The starting design was a 124-residue nanobody directed at the epsilon subunit of DNA polymerase III from Alteromonadales. Residues are numbered sequentially along each chain, not by an antibody scheme.

Target: MWQKIKQWLAPRPQVPQKWLNMPLVEIPFLCIDLELTSLDLNDTKILSIGWVEGKGKQISMQSCFYQVVSTTASLNQSPVIHGLTAQDIAQGQPLRVALEALKGFASSHIWVFHCTGLDMTVLNGVFKKLNIPLPTVVTVDTLRFDLYQLTKNLRPPPLNATVLPVCRARYNLPAVPAHNALDDAMATMELLFAQIQKFAPAKHNTLESLLVTDAIDVFPANEI

Starting design: QVQLQESGGGLVQTGGSLRLSCKASGRTEIIASMAWSRQAPGKQREFVASINLLIGQKYYSGSVKGRFTVSRDNAKETVYLQMNDLKPEDSAVYYCAARTTLTMDTALSLFQYWGRGTQVTVSS

Computed backbone of the complex, before any changes:
Amino acid sequence: MWQKIKQWLAPRPQVPQKWLNMPLVEIPFLCIDLELTSLDLNDTKILSIGWVEGKGKQISMQSCFYQVVSTTASLNQSPVIHGLTAQDIAQGQPLRVALEALKGFASSHIWVFHCTGLDMTVLNGVFKKLNIPLPTVVTVDTLRFDLYQLTKNLRPPPLNATVLPVCRARYNLPAVPAHNALDDAMATMELLFAQIQKFAPAKHNTLESLLVTDAIDVFPANEI
Amino acid sequence: QVQLQESGGGLVQTGGSLRLSCKASGRTEIIASMAWSRQAPGKQREFVASINLLIGQKYYSGSVKGRFTVSRDNAKETVYLQMNDLKPEDSAVYYCAARTTLTMDTALSLFQYWGRGTQVTVSS
Repeated sequence: MWQKIKQWLAPRPQVPQKWLNMPLVEIPFLCIDLELTSLDLNDTKILSIGWVEGKGKQISMQSCFYQVVSTTASLNQSPVIHGLTAQDIAQGQPLRVALEALKGFASSHIWVFHCTGLDMTVLNGVFKKLNIPLPTVVTVDTLRFDLYQLTKNLRPPPLNATVLPVCRARYNLPAVPAHNALDDAMATMELLFAQIQKFAPAKHNTLESLLVTDAIDVFPANEI
Repeated sequence: QVQLQESGGGLVQTGGSLRLSCKASGRTEIIASMAWSRQAPGKQREFVASINLLIGQKYYSGSVKGRFTVSRDNAKETVYLQMNDLKPEDSAVYYCAARTTLTMDTALSLFQYWGRGTQVTVSS
């Protein structure tokens, strides 16, 4: 908690006008997913990270990324851990490599997660721990976007109604195997495009059209 | 690591309204959920309402559903309990709680951090 009294009394951070005014079809998105050891925010570690870019309802494979973190053991004892090779268990890349690359997208892309609060809490923690500056990040949360649609019908959502495969099924997206963080990032990006198509399909719709969903957050630059 | 402070309790007549606040401080970034509980004299502490701060999902006990609303501010450092149509049986000490694990379970045993409580008294 930085600036505790300032945050309590200050207005909440607002989405920069450049994003609010940008048509959704023109926004460069970066969808990110983390594999974590735990859902306990006080005691979780990153096992791997994946991301993919998307814009105009198309996913770009040229800039996709996947990394197993070198200081983390596999959750399973499978001989194939880091995607294609067992050597990644012993020689995974340092987390700093992924974080330095990721920060390069902070100002140029809107970041996308399925459950932003979980992943961004972990990411902010590790950026601080490694003393890496992270600029202000604007995010869209596909879980909260889906929850907005579910609660509009005044029905209580069932348990696990917002897990990624269930959300995708509501948009008639095919079931896909989810073997790693990159697969999940791609599946999440597809969900976002389906959500936008259903909720704000006109070409003139901007990011402002999504504000009512409560799916958009602003994370201020970290203080190193 | 996390400290919670309730405020807004007091004396109110049957049918009245009251708004409780819970201010979180310390390492608030690790809070996944916040909850309200209450304890009347001679009774066990019972769940009232909660909000998952990561996904926005809200939960209510049957005894308060439709009358009470849990909410949060945009900074995620304060949670509110709006209590409408108050009844004498709502009289209790109200406690704010927080937990760091993402779960759908509302059991009070899953909450690690607790405030000191604020008294709500509903007169006939």

The nanobody engaged the target with all three CDRs. In CDR1, R27 hydrogen-bonded to target N42, and I30 lay against target L41 and N42. In CDR2, L54 rested on target G117 and L118, I55 on target L143, and Q57 on target P157. In CDR3, T100 and L102 made backbone hydrogen bonds with target L41 and L39, respectively, while M104 touched target L159. Framework R72 sat near the like-charged target R144.

Every structure and binding outcome described here was predicted by computation rather than measured. Each trial modified the best design so far, called the template, and was compared with it.

## Trial 1

E29P, Q57Y and T106P were applied to the starting design. E29 had grazed target L41 and T121, Q57 had touched target P157, and T106 had no steady contact. Predicted binding was greatly reduced, and no reliable pose emerged. Proline restricts the backbone and may have distorted a loop, but no single substitution could be blamed.

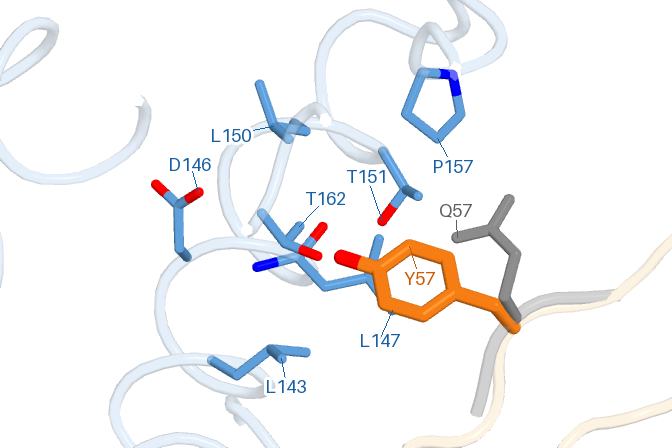
Q57Y overlaid on the template's pose near target L147, T151 and P157, with the old side chain gray, the new one orange and target residues blue. These views use one predicted model apiece and draw its polar contacts as dashes; the description keeps to bonds found in a majority of the models.

## Trial 2

E29P was combined with G56R and L102F. E29 had been peripheral, G56 had no steady partner, and L102 had bonded through its backbone to target L39. The modelled interface improved greatly, and this variant became the template.

R56 formed salt bridges with target D214 and D217 and a hydrogen bond to the D214 backbone, despite lying near target R144. F102 kept the backbone bond and added packing on target C115 and L118, while P29 only brushed target N42. The pose shifted: I30 and I55 gained backbone hydrogen bonds to target N42 and R144, respectively, R27 lost its bond, and R72 moved away from target R144. Charge pairing and fuller hydrophobic packing plausibly both contributed.

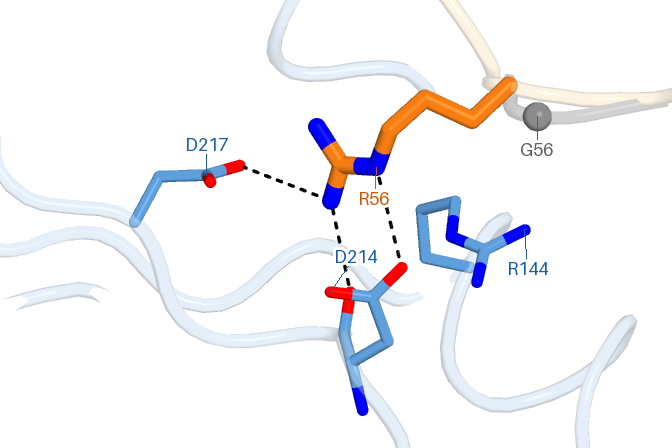
G56R with target R144, D214 and D217.

## Trial 3

The substitutions were P29T, L54Y and F102L. P29 had skimmed target N42, L54 had lain on target L41, G117 and L118, and F102 on target C115 and L118. The variant was predicted to bind much more weakly and could not be placed with confidence. Tyrosine may have been too bulky for the site of L54, and leucine may have sacrificed the packing of F102.

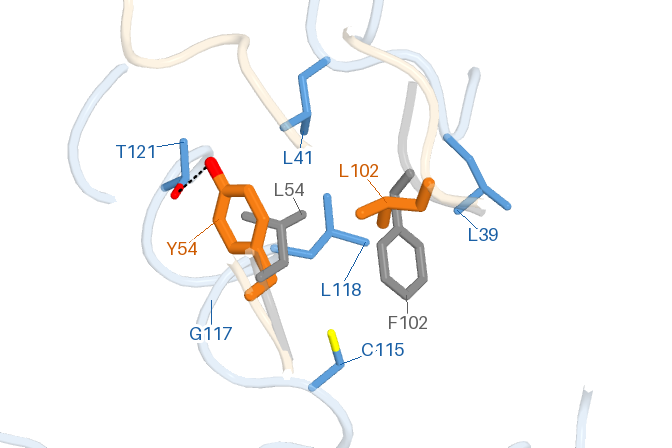
L54Y and F102L with target L41, C115, G117 and L118.

## Trial 4

I30T, S33A and Q57Y were introduced together. I30 had touched target L41 and T121, S33 had no steady contact, and Q57 now rested on target L147. The result was a better predicted binder and became the template.

Y57 spread across target L147, T151 and P157. T30 kept the L41 contact and the backbone bond to target N42 but lost T121, and A33 made no steady contact. The ring's broader coverage was the likeliest benefit, although it was not isolated. Q57Y had also appeared in trial 1, suggesting that its companions or the earlier template explained that result.

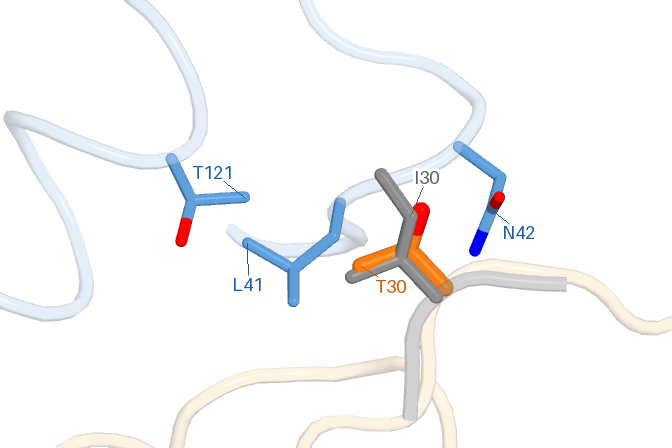
I30T with target L41, N42 and T121.

## Trial 5

This trial made I55L, Y57W and T101L. I55 had contacted target L143 and L147, Y57 target L147, T151 and P157, and T101 target L39. The modelled interface deteriorated. L55 lost L147, and W57 retained only T151. L101 added target D40, but this apparently did not compensate. In CDR2, shape seemed to matter more than hydrophobic bulk.

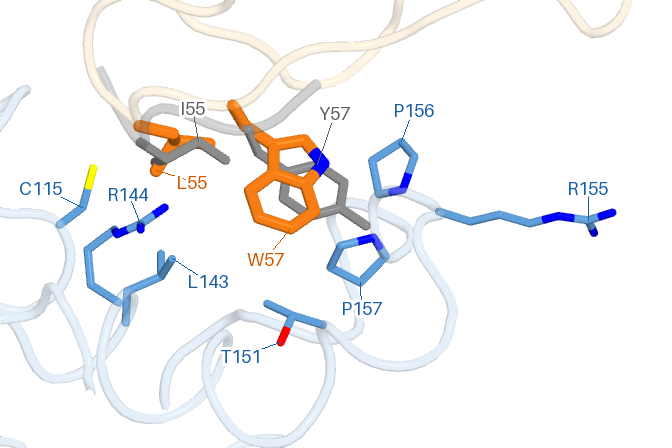
Y57W and I55L with target L143, R144, T151 and P157.

## Trial 6

I31L, T101R and F102I replaced one residue that grazed target L41, one that rested on target L39 and one that covered target C115 and L118. Together they were predicted to diminish binding sharply, leaving no dependable pose. Isoleucine may have been a poor substitute for the flat ring, though the cause remained unresolved.

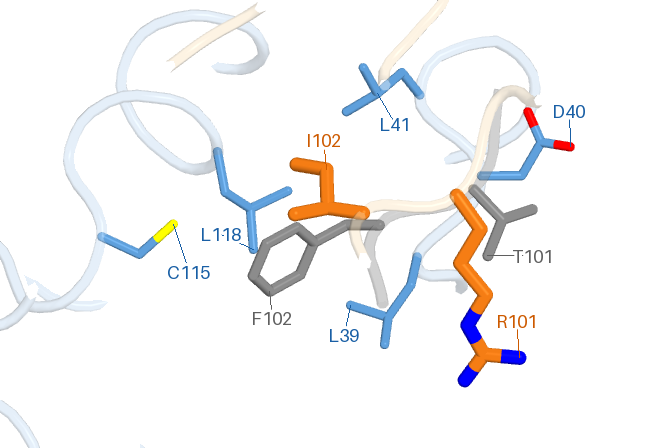
F102I and T101R overlaid on the template's pose, with target L39, D40, C115 and L118.

## Trial 7

I55K and Y57K were combined with T101I. I55 and Y57 had covered the target surface from L143 to P157, and T101 had touched target L39. This was a far poorer predicted binder, with no convincing pose. Two lysines probably suited that largely nonpolar surface badly, particularly beside the positive target R144.

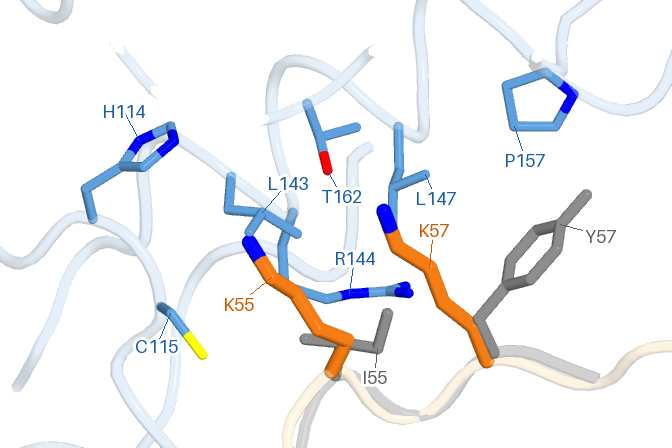
I55K and Y57K overlaid on the template's pose, with target L143, R144, L147 and P157.

## Trial 8

The substitutions were R56G, T101Y and F102Y. R56 had paired with target D214 and D217, while T101 and F102 had engaged target L39, C115 and L118. Predicted binding was severely reduced, and the placement became uncertain. Glycine could not form the salt bridges, and the tyrosines may have crowded CDR3, but these effects were inseparable.

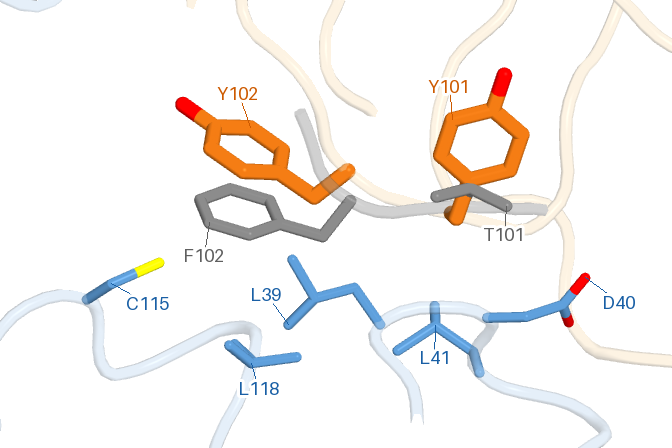
F102Y and T101Y overlaid on the template's pose, with target L39, D40, C115 and L118.

## Trial 9

Y59F, T100S and F102L each made a side chain smaller. Y59 had touched target L159, T100 had hydrogen-bonded to target D40 and L41, and F102 had covered target C115 and L118. The modelled interface deteriorated markedly. In a shifted pose, F59 had no steady contact and L102 lost C115. S100 kept both bonds and added one to target N42, so lost packing was the more likely cause.

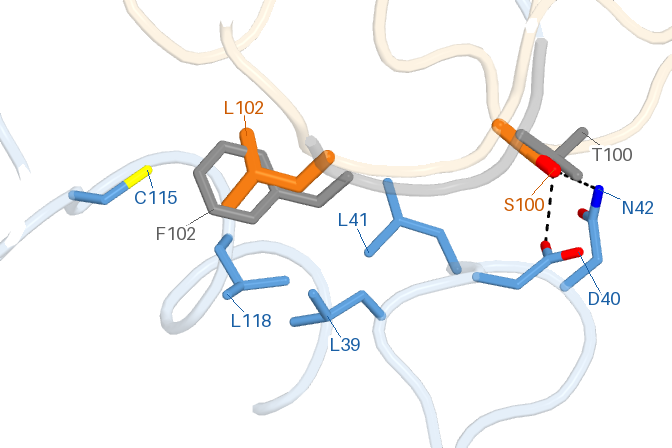
T100S and F102L with target D40, N42, C115 and L118.

## Trial 10

P29G, L54Y and F102M altered the light contact with target N42 and the two side chains resting on target L118. The variant was predicted to bind far more weakly, and no credible pose was found. As in trial 3, tyrosine at 54 came with loss of the ring at 102, so either could have been responsible.

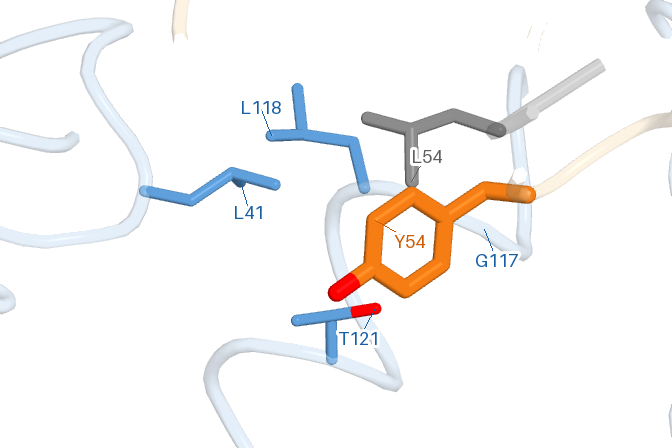
L54Y overlaid on the template's pose, with target L41, G117, L118 and T121.

## Trial 11

I31G, Y57K and T101M were tested next. I31 had brushed target L41, Y57 had spanned target L147, T151 and P157, and T101 had touched target L39. Predicted binding was reduced. K57 reached only L147, and T30 lost its backbone bond to target N42. G31 remained marginal, while M101 added target D40. The narrower coverage at 57 again offered a plausible explanation.

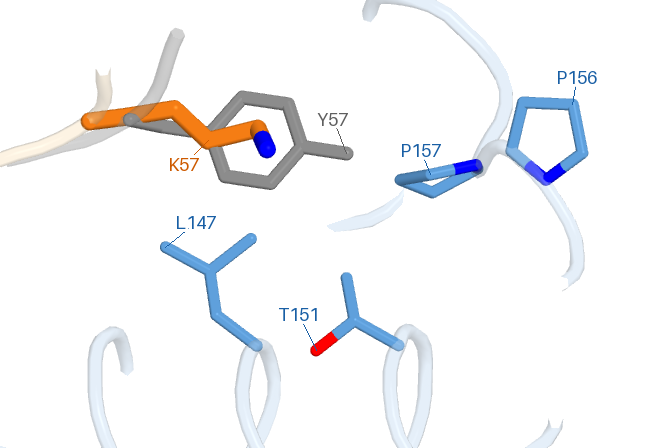
Y57K with target L147, T151 and P157.

## Trial 12

This trial combined T30V, L54F and I55P. T30 had touched target L41, L54 target L41, G117 and L118, and I55 target L143 and L147, with a backbone bond to target R144. The variant was a much poorer predicted binder. The pose shifted, and although V30 preserved its contacts, F54 lost L118. P55 kept its packing but lost the backbone bond, consistent with proline's lack of an amide hydrogen. Both CDR2 losses may have mattered.

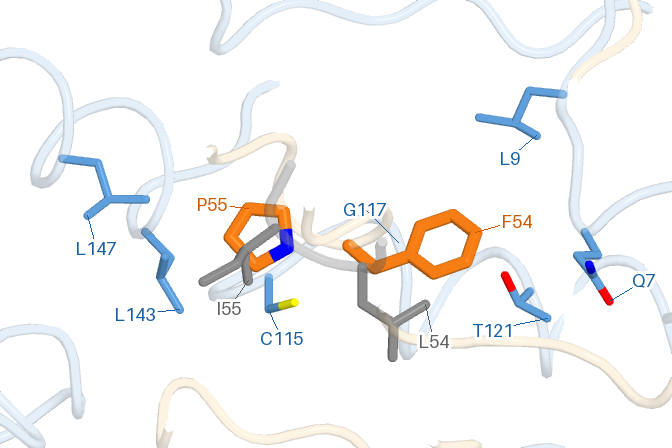
L54F and I55P with target G117, T121, L143 and L147.

## Trial 13

P29K, T100D and T101K introduced three charges. P29 had skimmed target N42, T100 had hydrogen-bonded to target D40, and T101 had rested on target L39. The changes were predicted to diminish binding. D100 kept its backbone bond to target L41 but exchanged the D40 hydrogen bond for a like-charge encounter, and K29 approached target K128. K101 still touched L39, while T30 lost its bond to target N42. Electrostatic repulsion was a likely contributor.

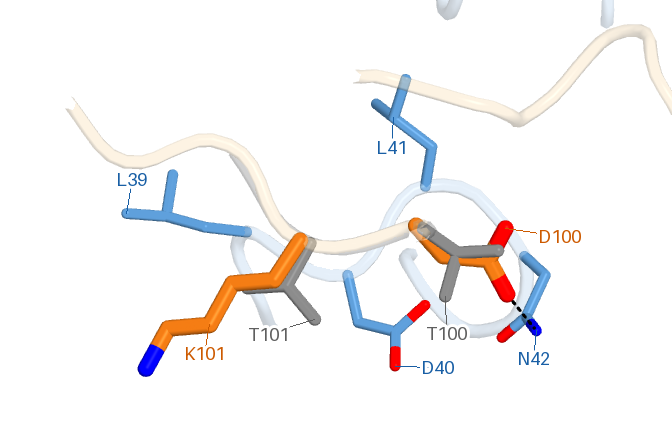
T100D and T101K with target L39, D40, L41 and N42.

## Trial 14

The substitutions were I55N, T101E and F102H. I55 had lain on target L143 and L147, T101 on target L39, and F102 on target C115 and L118. The modelled interface deteriorated greatly. As the pose shifted, N55 lost L147, H102 traded packing on C115 for L39, and E101 came against target D40. The backbone bonds at 55 and 102 survived, suggesting that polar side chains could not replace the hydrophobic packing.

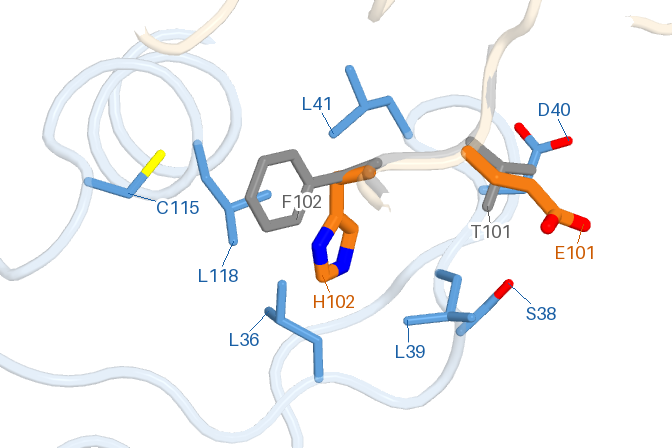
F102H and T101E with target L39, D40, C115 and L118.

## The resulting design

The best design came from trial 4 and carried E29P, I30T, S33A, G56R, Q57Y and L102F. It was predicted to bind much more tightly than the starting design, with a confidently modelled interface.

Final design: QVQLQESGGGLVQTGGSLRLSCKASGRTPTIAAMAWSRQAPGKQREFVASINLLIRYKYYSGSVKGRFTVSRDNAKETVYLQMNDLKPEDSAVYYCAARTTFTMDTALSLFQYWGRGTQVTVSS

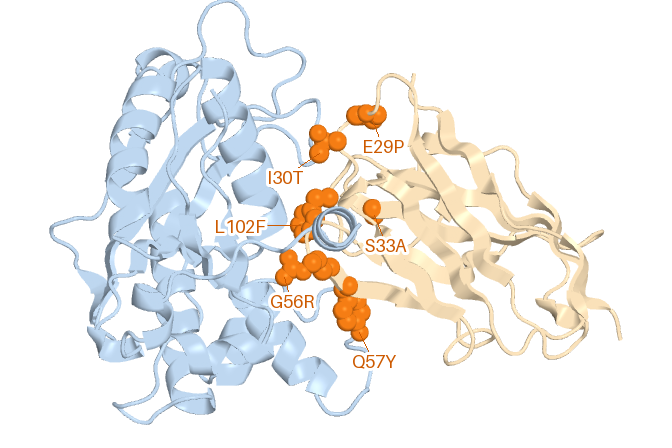
The final complex, with the target pale blue, the binder pale orange and side chains that differ from the start as orange spheres.

Because substitutions were always tested in groups, individual preferences remained inferences. In CDR2, the predictions favored leucine at 54 against target G117 and L118, isoleucine at 55 against target L143 and L147, and arginine at 56 to pair with target D214 and D217. Tyrosine was favored at 57, across target L147, T151 and P157, and at 59, against target L159. In CDR3, they favored threonine at 100 beside target D40, threonine at 101 on target L39, and phenylalanine at 102 over target C115 and L118. Backbone hydrogen bonds from binder positions 30, 100 and 102 secured the target loop from L39 to N42.

The predictions weighed against aromatic rings at 54, proline or polar residues at 55, lysine or tryptophan at 57, acidic residues near target D40, and larger side chains at 101. Every variant that gave up F102 was a far poorer predicted binder.